# Side-chain choices in a minibinder for Cryptosporidium diamine acetyltransferase

The target was diamine acetyltransferase from the parasite Cryptosporidium. Its binding site was a largely helical surface where exposed nonpolar side chains lay among charged ones, and an 84-residue minibinder faced it with its second and third helices. All structures and binding outcomes described here were computed, and none came from a measurement.

Target sequence: MISSFEVRKATIDDYFELRNLICDVTRCTETLSREQAEERFRYNTYHPYCLVDTENGRIVGYAGFYIIPHLGRKNDSRIEHVIISKEYRNRGLGRLLCKQIIEDAKNKFNCGRIDLTVESHIAKKLYSSLEFEKVNTEVMRNSFLDLTPKSD

Starting binder sequence: SQEEKNRKILKKLVEEFREAMKKIAKEEGMENNPEVKKKIEIMYDFFKGIAKDNVKDVKKVKRRFEIYLEIFLKRVQQIKKELQ

Folding the sequences together gives this model.
Amino acid sequence: MISSFEVRKATIDDYFELRNLICDVTRCTETLSREQAEERFRYNTYHPYCLVDTENGRIVGYAGFYIIPHLGRKNDSRIEHVIISKEYRNRGLGRLLCKQIIEDAKNKFNCGRIDLTVESHIAKKLYSSLEFEKVNTEVMRNSFLDLTPKSD
Amino acid sequence: SQEEKNRKILKKLVEEFREAMKKIAKEEGMENNPEVKKKIEIMYDFFKGIAKDNVKDVKKVKRRFEIYLEIFLKRVQQIKKELQ
């Protein structure tokens, strides 16, 4: 059932709806000013996508698409933060959103590959069906965040 | 012209948005909370930008008015709950 949904690029006008979706699943500590949000949307490598319920005009999904320049082959790319609003899950909408991004990565942006990180077995089945394969690498993190609460 | 009519509608809508947020904050007992006051100013600035950039599509701006007020109310209620 896909006829009532649209995948499109996000714009600055979508910021608060997107933030609401993102902050339901990731840690959010700031609300950006309009100027700060405009700066983020101007990054040449950042291509946010949204899924819109065309019956009510609401944004119900988000994914970040990122181009990673490569100096010796076609650019690499990634999807991050694939998010579907809770009330819209289990309806094939994550697949719809990702499929459009994969098509764009290949045909619009001419990327050589697209990567993602997945944690759940359900998501692994989805991404395998979209021709993703496991790679034998690990993610390591050096955190610069002050995780100790501060009083003011 | 239609554009002039739209600008008048949108100018009123922008100020109505700010007043609606202030009314929500007052009804929730949060009108003097610094975080709520800051959120009002940020969202007001965003909404002014939306109205300015979409003069030809008043319906789009009106839809965002309602959505943004819902988001604001939920945030105010969350801040209020965190204060207990």
């Amino acid at each position: 059932m896909i006829s009532s949904f649209e995948v499109r690029k996000a714009t600055i006008d979508d910021y608060f709806e997107l933030r609401n979706l993102i902050c339901d699943v990731t840690r959010c500590t700031e609300t950006l000013s309009r100027e700060q949000a405009e700066e983020r949307f101007r990054y040449n490598t950042y291509h946010p996508y949204c899924l819109v319920d065309t019956e009510n005009g609401r944004i119900v999904g988000y994914a970040g698409f990122y181009i990673i320049p490569h100096l010796g082959r076609k650019n690499d790319s990634r999807i991050e933060h694939v998010i579907i609003s809770k009330e819209y899950r289990n309806r094939g909408l994550g697949r719809l959103l990702c499929k459009q991004i994969i098509e764009d990565a290949k045909n619009k942006f001419n990327c050589g590959r697209i990567d993602l990180t997945v944690e759940s077995h359900i998501a692994k089945k989805l991404y395998s069906s979209l021709e993703f394969e496991k790679v034998n690498t690990e993610v390591m993190r050096n955190s610069f965040l002050d995780l100790t609460p501060k009083s003011d | 012209s239609q554009e002039e009519k739209n600008r008048k509608i949108l100018k009123k809508l922008v100020e109505e948005f700010r007043e609606a947020m202030k009314k929500i904050a007052k009804e929730e007992g949060m009108e003097n909370n610094p975080e709520v006051k800051k959120k009002i100013e940020i969202m007001y600035d965003f909404f002014k930008g939306i109205a300015k950039d979409n003069v030809k599509d008043v319906k789009k701006v009106k839809r965002r008015f309602e959505i943004y007020l819902e988001i604001f109310l939920k945030r105010v209620q969350q801040i209020k709950k965190e204060l207990q």

In the starting model, the binder's nonpolar residues gathered around target F16. Nearby, the target presented acidic D13, D14 and E17 and basic R19, R34 and R58. Each variant carried one edit to the running best, initially the starting binder.

## Variant 1: K39→R

Binder K39, on helix 2, hydrogen-bonded to target T31 and lay near the like charge of target R19. Replacing it with arginine left predicted affinity about level, so the starting design was retained. Arginine added contact with target F16 but preserved both the hydrogen bond and the charge repulsion, which may explain the similar result.

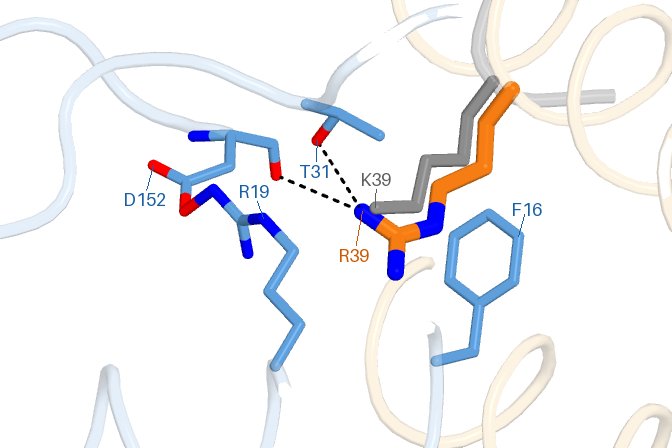
K39→R beside target F16, R19, T31 and D152, with the old side chain gray, the new one orange and target residues blue. Throughout, dashed lines are the polar contacts of just the one model drawn; the discussion ignores those that don't recur across predictions.

## Variant 2: E35→K

Binder E35, on helix 2, had no consistent contact with the target. Reversing its charge produced a large predicted gain, and this variant became the running best. The lysine only grazed target K150 and S151, but binder K39 gained a salt bridge to target D152. Binder I71 and K74 also reached target N20, while I71 left target F16. A positive charge probably suited the target's acidic C-terminal end better.

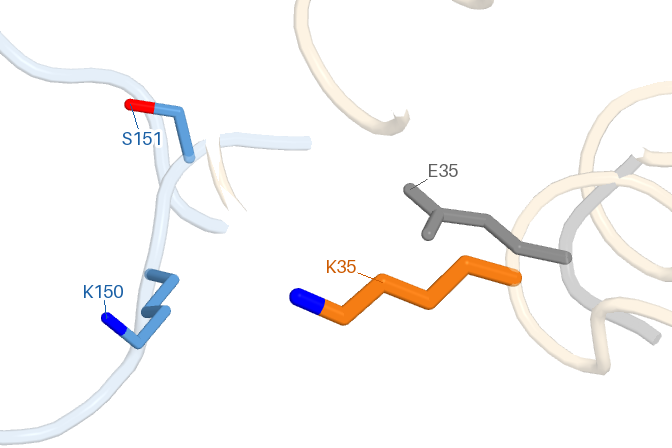
E35→K with target K150 and S151.

## Variant 3: I50→K

Binder I50, on helix 2, rested against target D13. Lysine here was predicted to impair binding severely and was not kept. The complex could not be modelled reliably, so its contacts were unknown. Although lysine can pair with aspartate, the position may have needed isoleucine's nonpolar packing more.

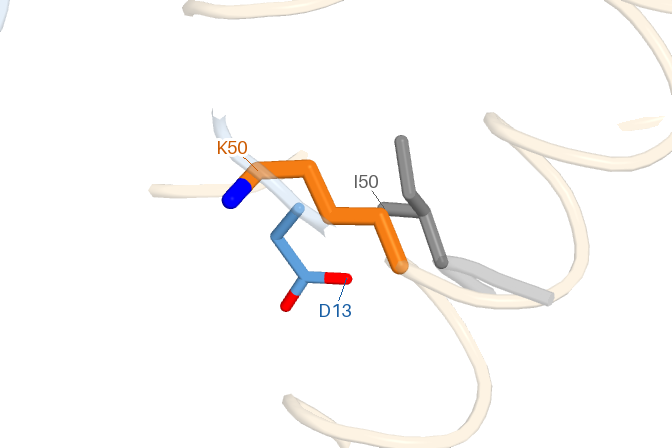
I50→K with target D13.

## Variant 4: D53→A

On helix 2, binder D53 formed a salt bridge with target R34 while sitting near the negative charge of target D13. Alanine made little difference to predicted binding, and the running best stood. The small side chain scarcely reached D13. Removing an attraction and a repulsion together plausibly left the balance unchanged.

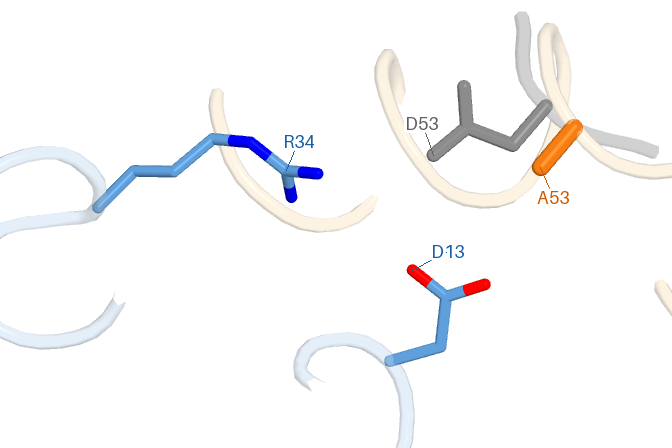
D53→A with target D13 and R34.

## Variant 5: Y68→M

Binder Y68, on helix 3, lay against target F16 and hydrogen-bonded to the backbone of target D13. With methionine, predicted affinity rose, and the edit was carried forward. M68 gave up the hydrogen bond but kept the F16 contact, and binder I71 returned to that ring. The flexible side chain may have allowed closer nonpolar packing.

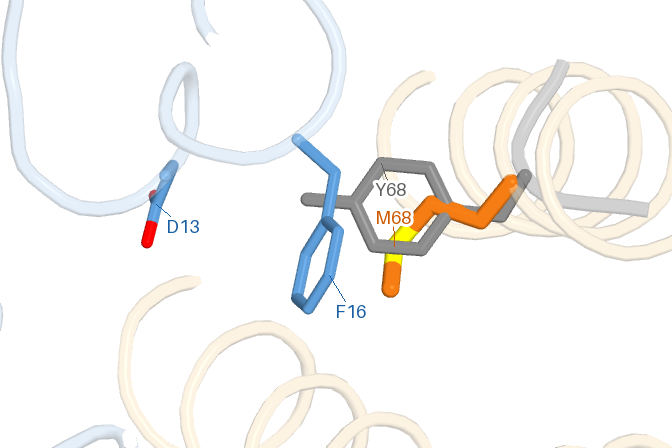
Y68→M with target D13 and F16.

## Variant 6: R64→F

Binder R64, on helix 3, formed salt bridges with target D14 and E17, touched D13 and hydrogen-bonded to its backbone, all near the like charge of target R8. Phenylalanine performed about equally in silico and was not adopted. Only the packing against D13 remained, suggesting that arginine's polar interactions had been largely offset by repulsion or the cost of shedding water.

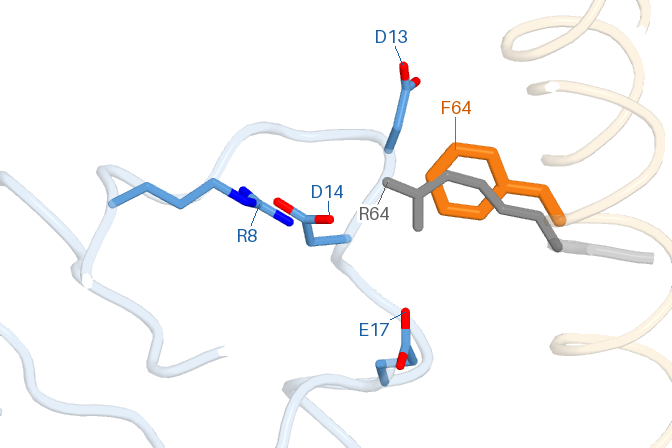
R64→F with target R8, D13, D14 and E17.

## Variant 7: I71→Y

Binder I71, on helix 3, fitted against target F16, E17 and N20. Tyrosine was predicted to weaken binding, so isoleucine stayed. The ring still touched F16 and N20 and added a hydrogen bond to target R19, but lost E17. A compact side chain apparently suited this space better.

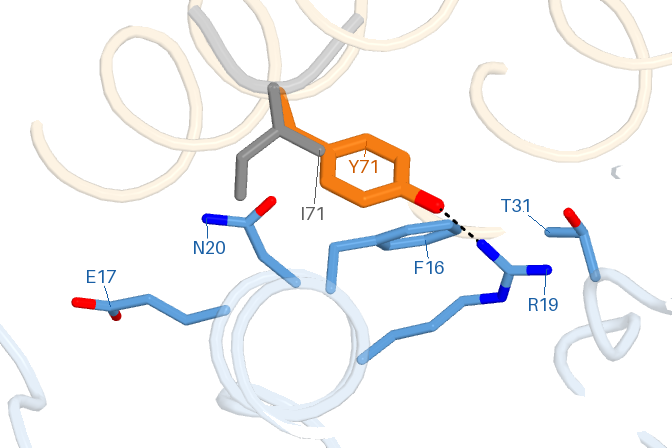
I71→Y with target F16, E17, R19 and N20.

## Variant 8: R64→K

Binder R64, still facing target D13, D14 and E17, was next changed to lysine. This variant outperformed the running best in silico and replaced it. Lysine kept the salt bridges and D13 packing, remained near target R8, and lost the backbone hydrogen bond, while binder K60 came against D13. Since phenylalanine had matched arginine, charge alone was an unlikely explanation. Lysine may have paired with the acids while fitting more easily.

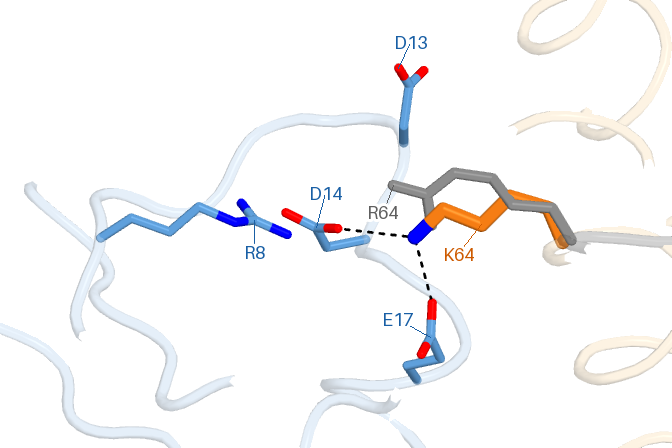
R64→K with target R8, D13, D14 and E17.

## Variant 9: G49→F

Binder G49, on helix 2, made only glancing contact with target R34. Phenylalanine was predicted to strengthen binding and joined the running best. Its ring lay against R34, which switched its salt bridge from binder D53 to binder D45 and lost a hydrogen bond to the backbone of binder F46. The ring probably filled unused space, and replacing glycine may also have steadied the helix.

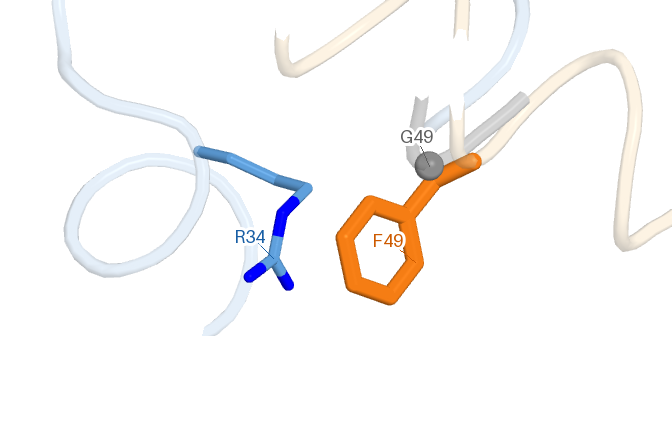
G49→F with target R34.

## Variant 10: I67→K

Binder I67, on helix 3, touched target E17 and R58. Predicted affinity fell with lysine, and the edit was dropped. Lysine reached the same residues but placed its positive charge near R58 without forming a salt bridge to E17. An uncharged side chain likely suited these oppositely charged neighbors better.

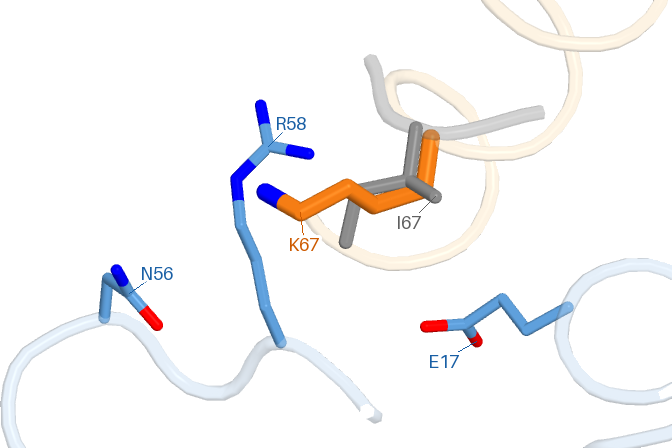
I67→K with target E17, N56 and R58.

## Variant 11: F49→K

Binder F49, lying against target R34, was changed to lysine. The result was a large predicted loss, and phenylalanine remained. No dependable binding arrangement emerged, so any explanation is tentative, but the edit would have exchanged aromatic packing for a positive charge beside arginine.

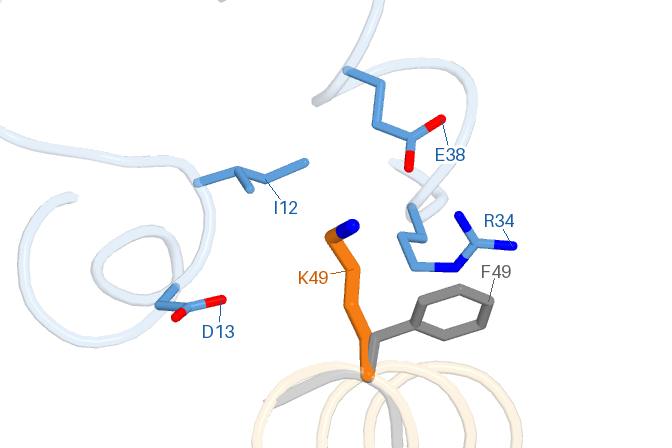
F49→K laid onto the earlier design's pose, with target I12, D13, R34 and E38.

## Variant 12: R63→Y

Binder R63, on helix 3, leaned on target G57. The tyrosine variant underperformed in silico and was set aside. Y63 touched G57, hydrogen-bonded to its backbone and reached target R58, while binder I67 lost its own contact with R58. The ring may have displaced useful packing, though the contacts did not settle the cause.

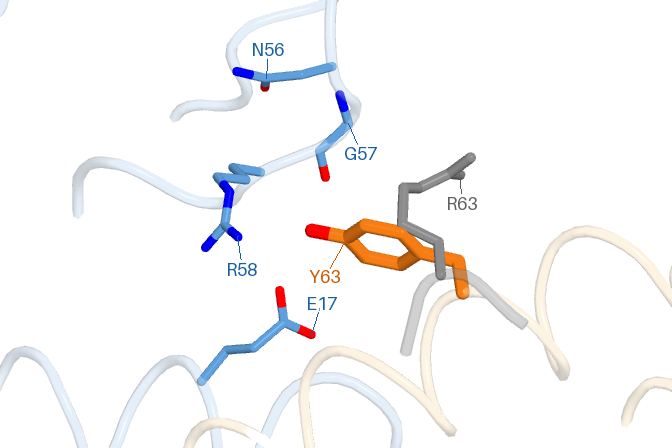
R63→Y with target E17, N56, G57 and R58.

## Variant 13: K35→E

Binder K35 by now hydrogen-bonded to the backbone of target S151. Restoring glutamate was predicted to impair binding, so lysine was retained. Glutamate found no lasting partner, and binder E82 also lost its bond to the S151 backbone. This supported the inference that the target's tail favored a positive charge here.

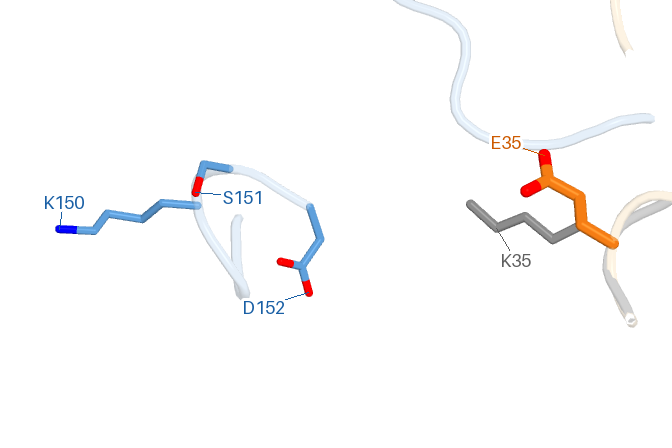
K35→E with target K150, S151 and D152.

## Variant 14: I42→K

Binder I42, on helix 2, nestled against target F16 and T31. Lysine brought a predicted loss and was not carried forward. It stayed against T31 and hydrogen-bonded to that residue's backbone, but left F16. The polar bond apparently could not replace nonpolar coverage of the ring.

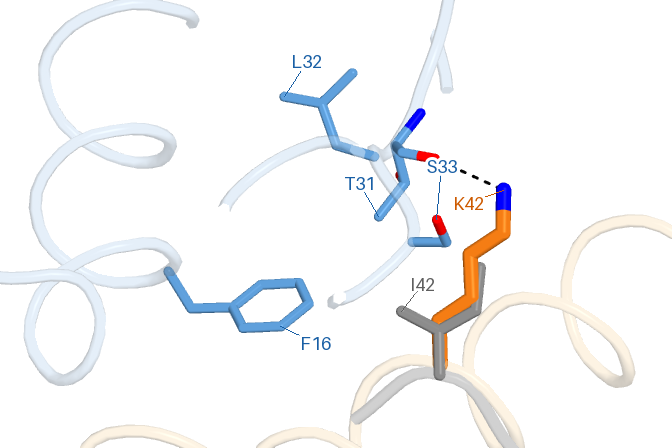
I42→K with target F16, T31, L32 and S33.

## Variant 15: E82→T

Binder E82, near the end of helix 3, touched target S151 and hydrogen-bonded to its side chain and backbone. With threonine, predicted affinity held roughly steady, leaving the running best unchanged. T82 instead touched target K150 and made a backbone hydrogen bond to it. Other contacts with the tail also shifted, suggesting that it could adopt comparably favorable arrangements.

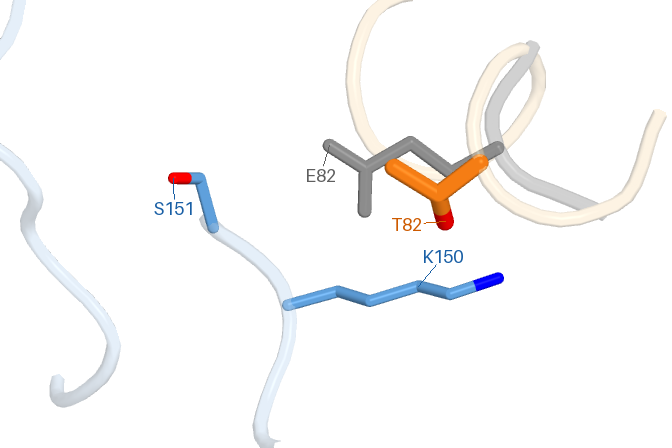
E82→T with target K150 and S151.

## Variant 16: M43→Y

Binder M43, on helix 2, pressed against target F16. Predicted affinity fell when it became tyrosine, so methionine stayed. Tyrosine still met F16, but binder K35 and E82 lost their hydrogen bonds to target S151. The bulkier, stiffer side chain may have shifted the binder enough to disturb them.

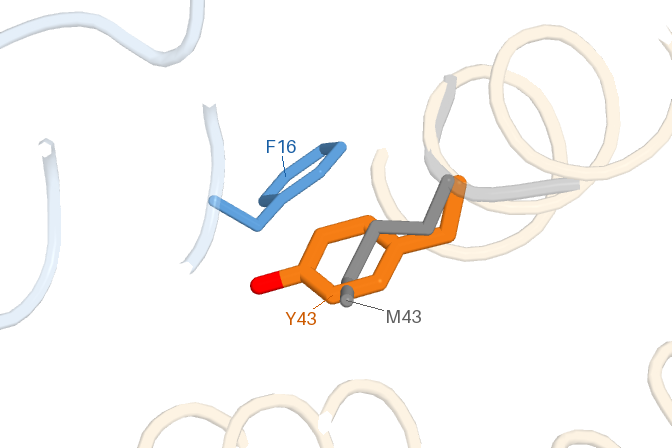
M43→Y with target F16.

## Variant 17: M43→G

Binder M43, with its contact to target F16, was then replaced by glycine. This edit was also predicted to weaken binding and was discarded. Glycine hardly reached the ring and may have loosened the helix. Taken with the tyrosine result, this suggested a need for a flexible nonpolar side chain of moderate size.

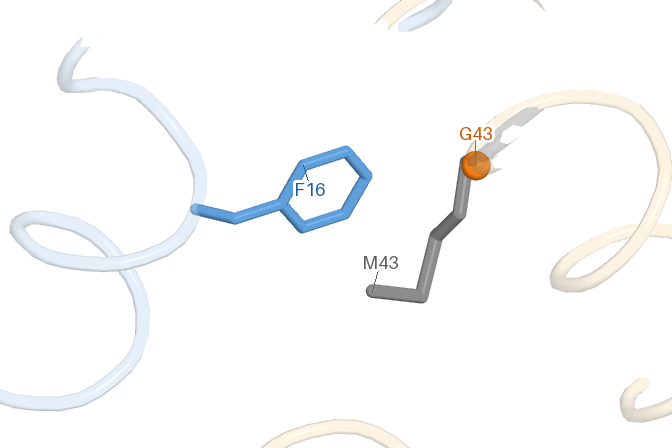
M43→G with target F16.

## Variant 18: F46→S

Binder F46, on helix 2, sat in a pocket formed by target I12, Y15, F16, S33, R34 and A37. Predicted affinity fell sharply with serine, and phenylalanine was kept. Serine touched only F16, and the salt bridges from binder K39 and D45 disappeared. The small polar group probably left the pocket mostly empty, removing an anchor.

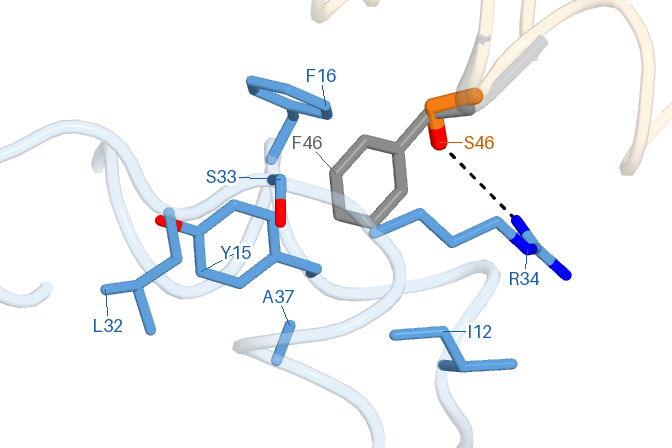
F46→S with target I12, Y15, F16, S33, R34 and A37.

## The best design and what the target favors

The best design combined E35→K + G49→F + R64→K + Y68→M. It outperformed the start by a wide margin in silico, and its interface was predicted with confidence.

Final binder sequence: SQEEKNRKILKKLVEEFREAMKKIAKEEGMENNPKVKKKIEIMYDFFKFIAKDNVKDVKKVKRKFEIMLEIFLKRVQQIKKELQ

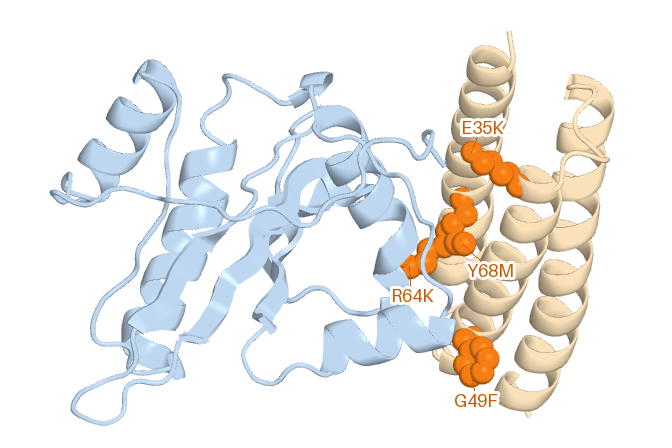
The whole final complex, with the target pale blue, the binder pale orange and side chains that differ from the start as orange spheres.

The predictions favor a closely fitted nonpolar center. Binder F46 fills the pocket beside target F16, while I42, M43 and M68 surround that ring with moderately sized nonpolar side chains. An aromatic residue at binder position 49 suits target R34, and isoleucines at binder positions 50, 67 and 71 suit the surface along target D13, E17 and N20.

Charge is favored at particular places: lysine at binder position 35 near the target's tail, and lysine at 64 facing target D14 and E17. Binder positions 39, 53 and 82 tolerated the replacements tried.

The predictions argue against lysine at binder positions 42, 49, 50 and 67, glutamate at 35, tyrosine at 43, 63 and 71, and very small residues at 43 and 46. Across this surface, they generally favor preserving nonpolar packing over adding a hydrogen bond at its expense.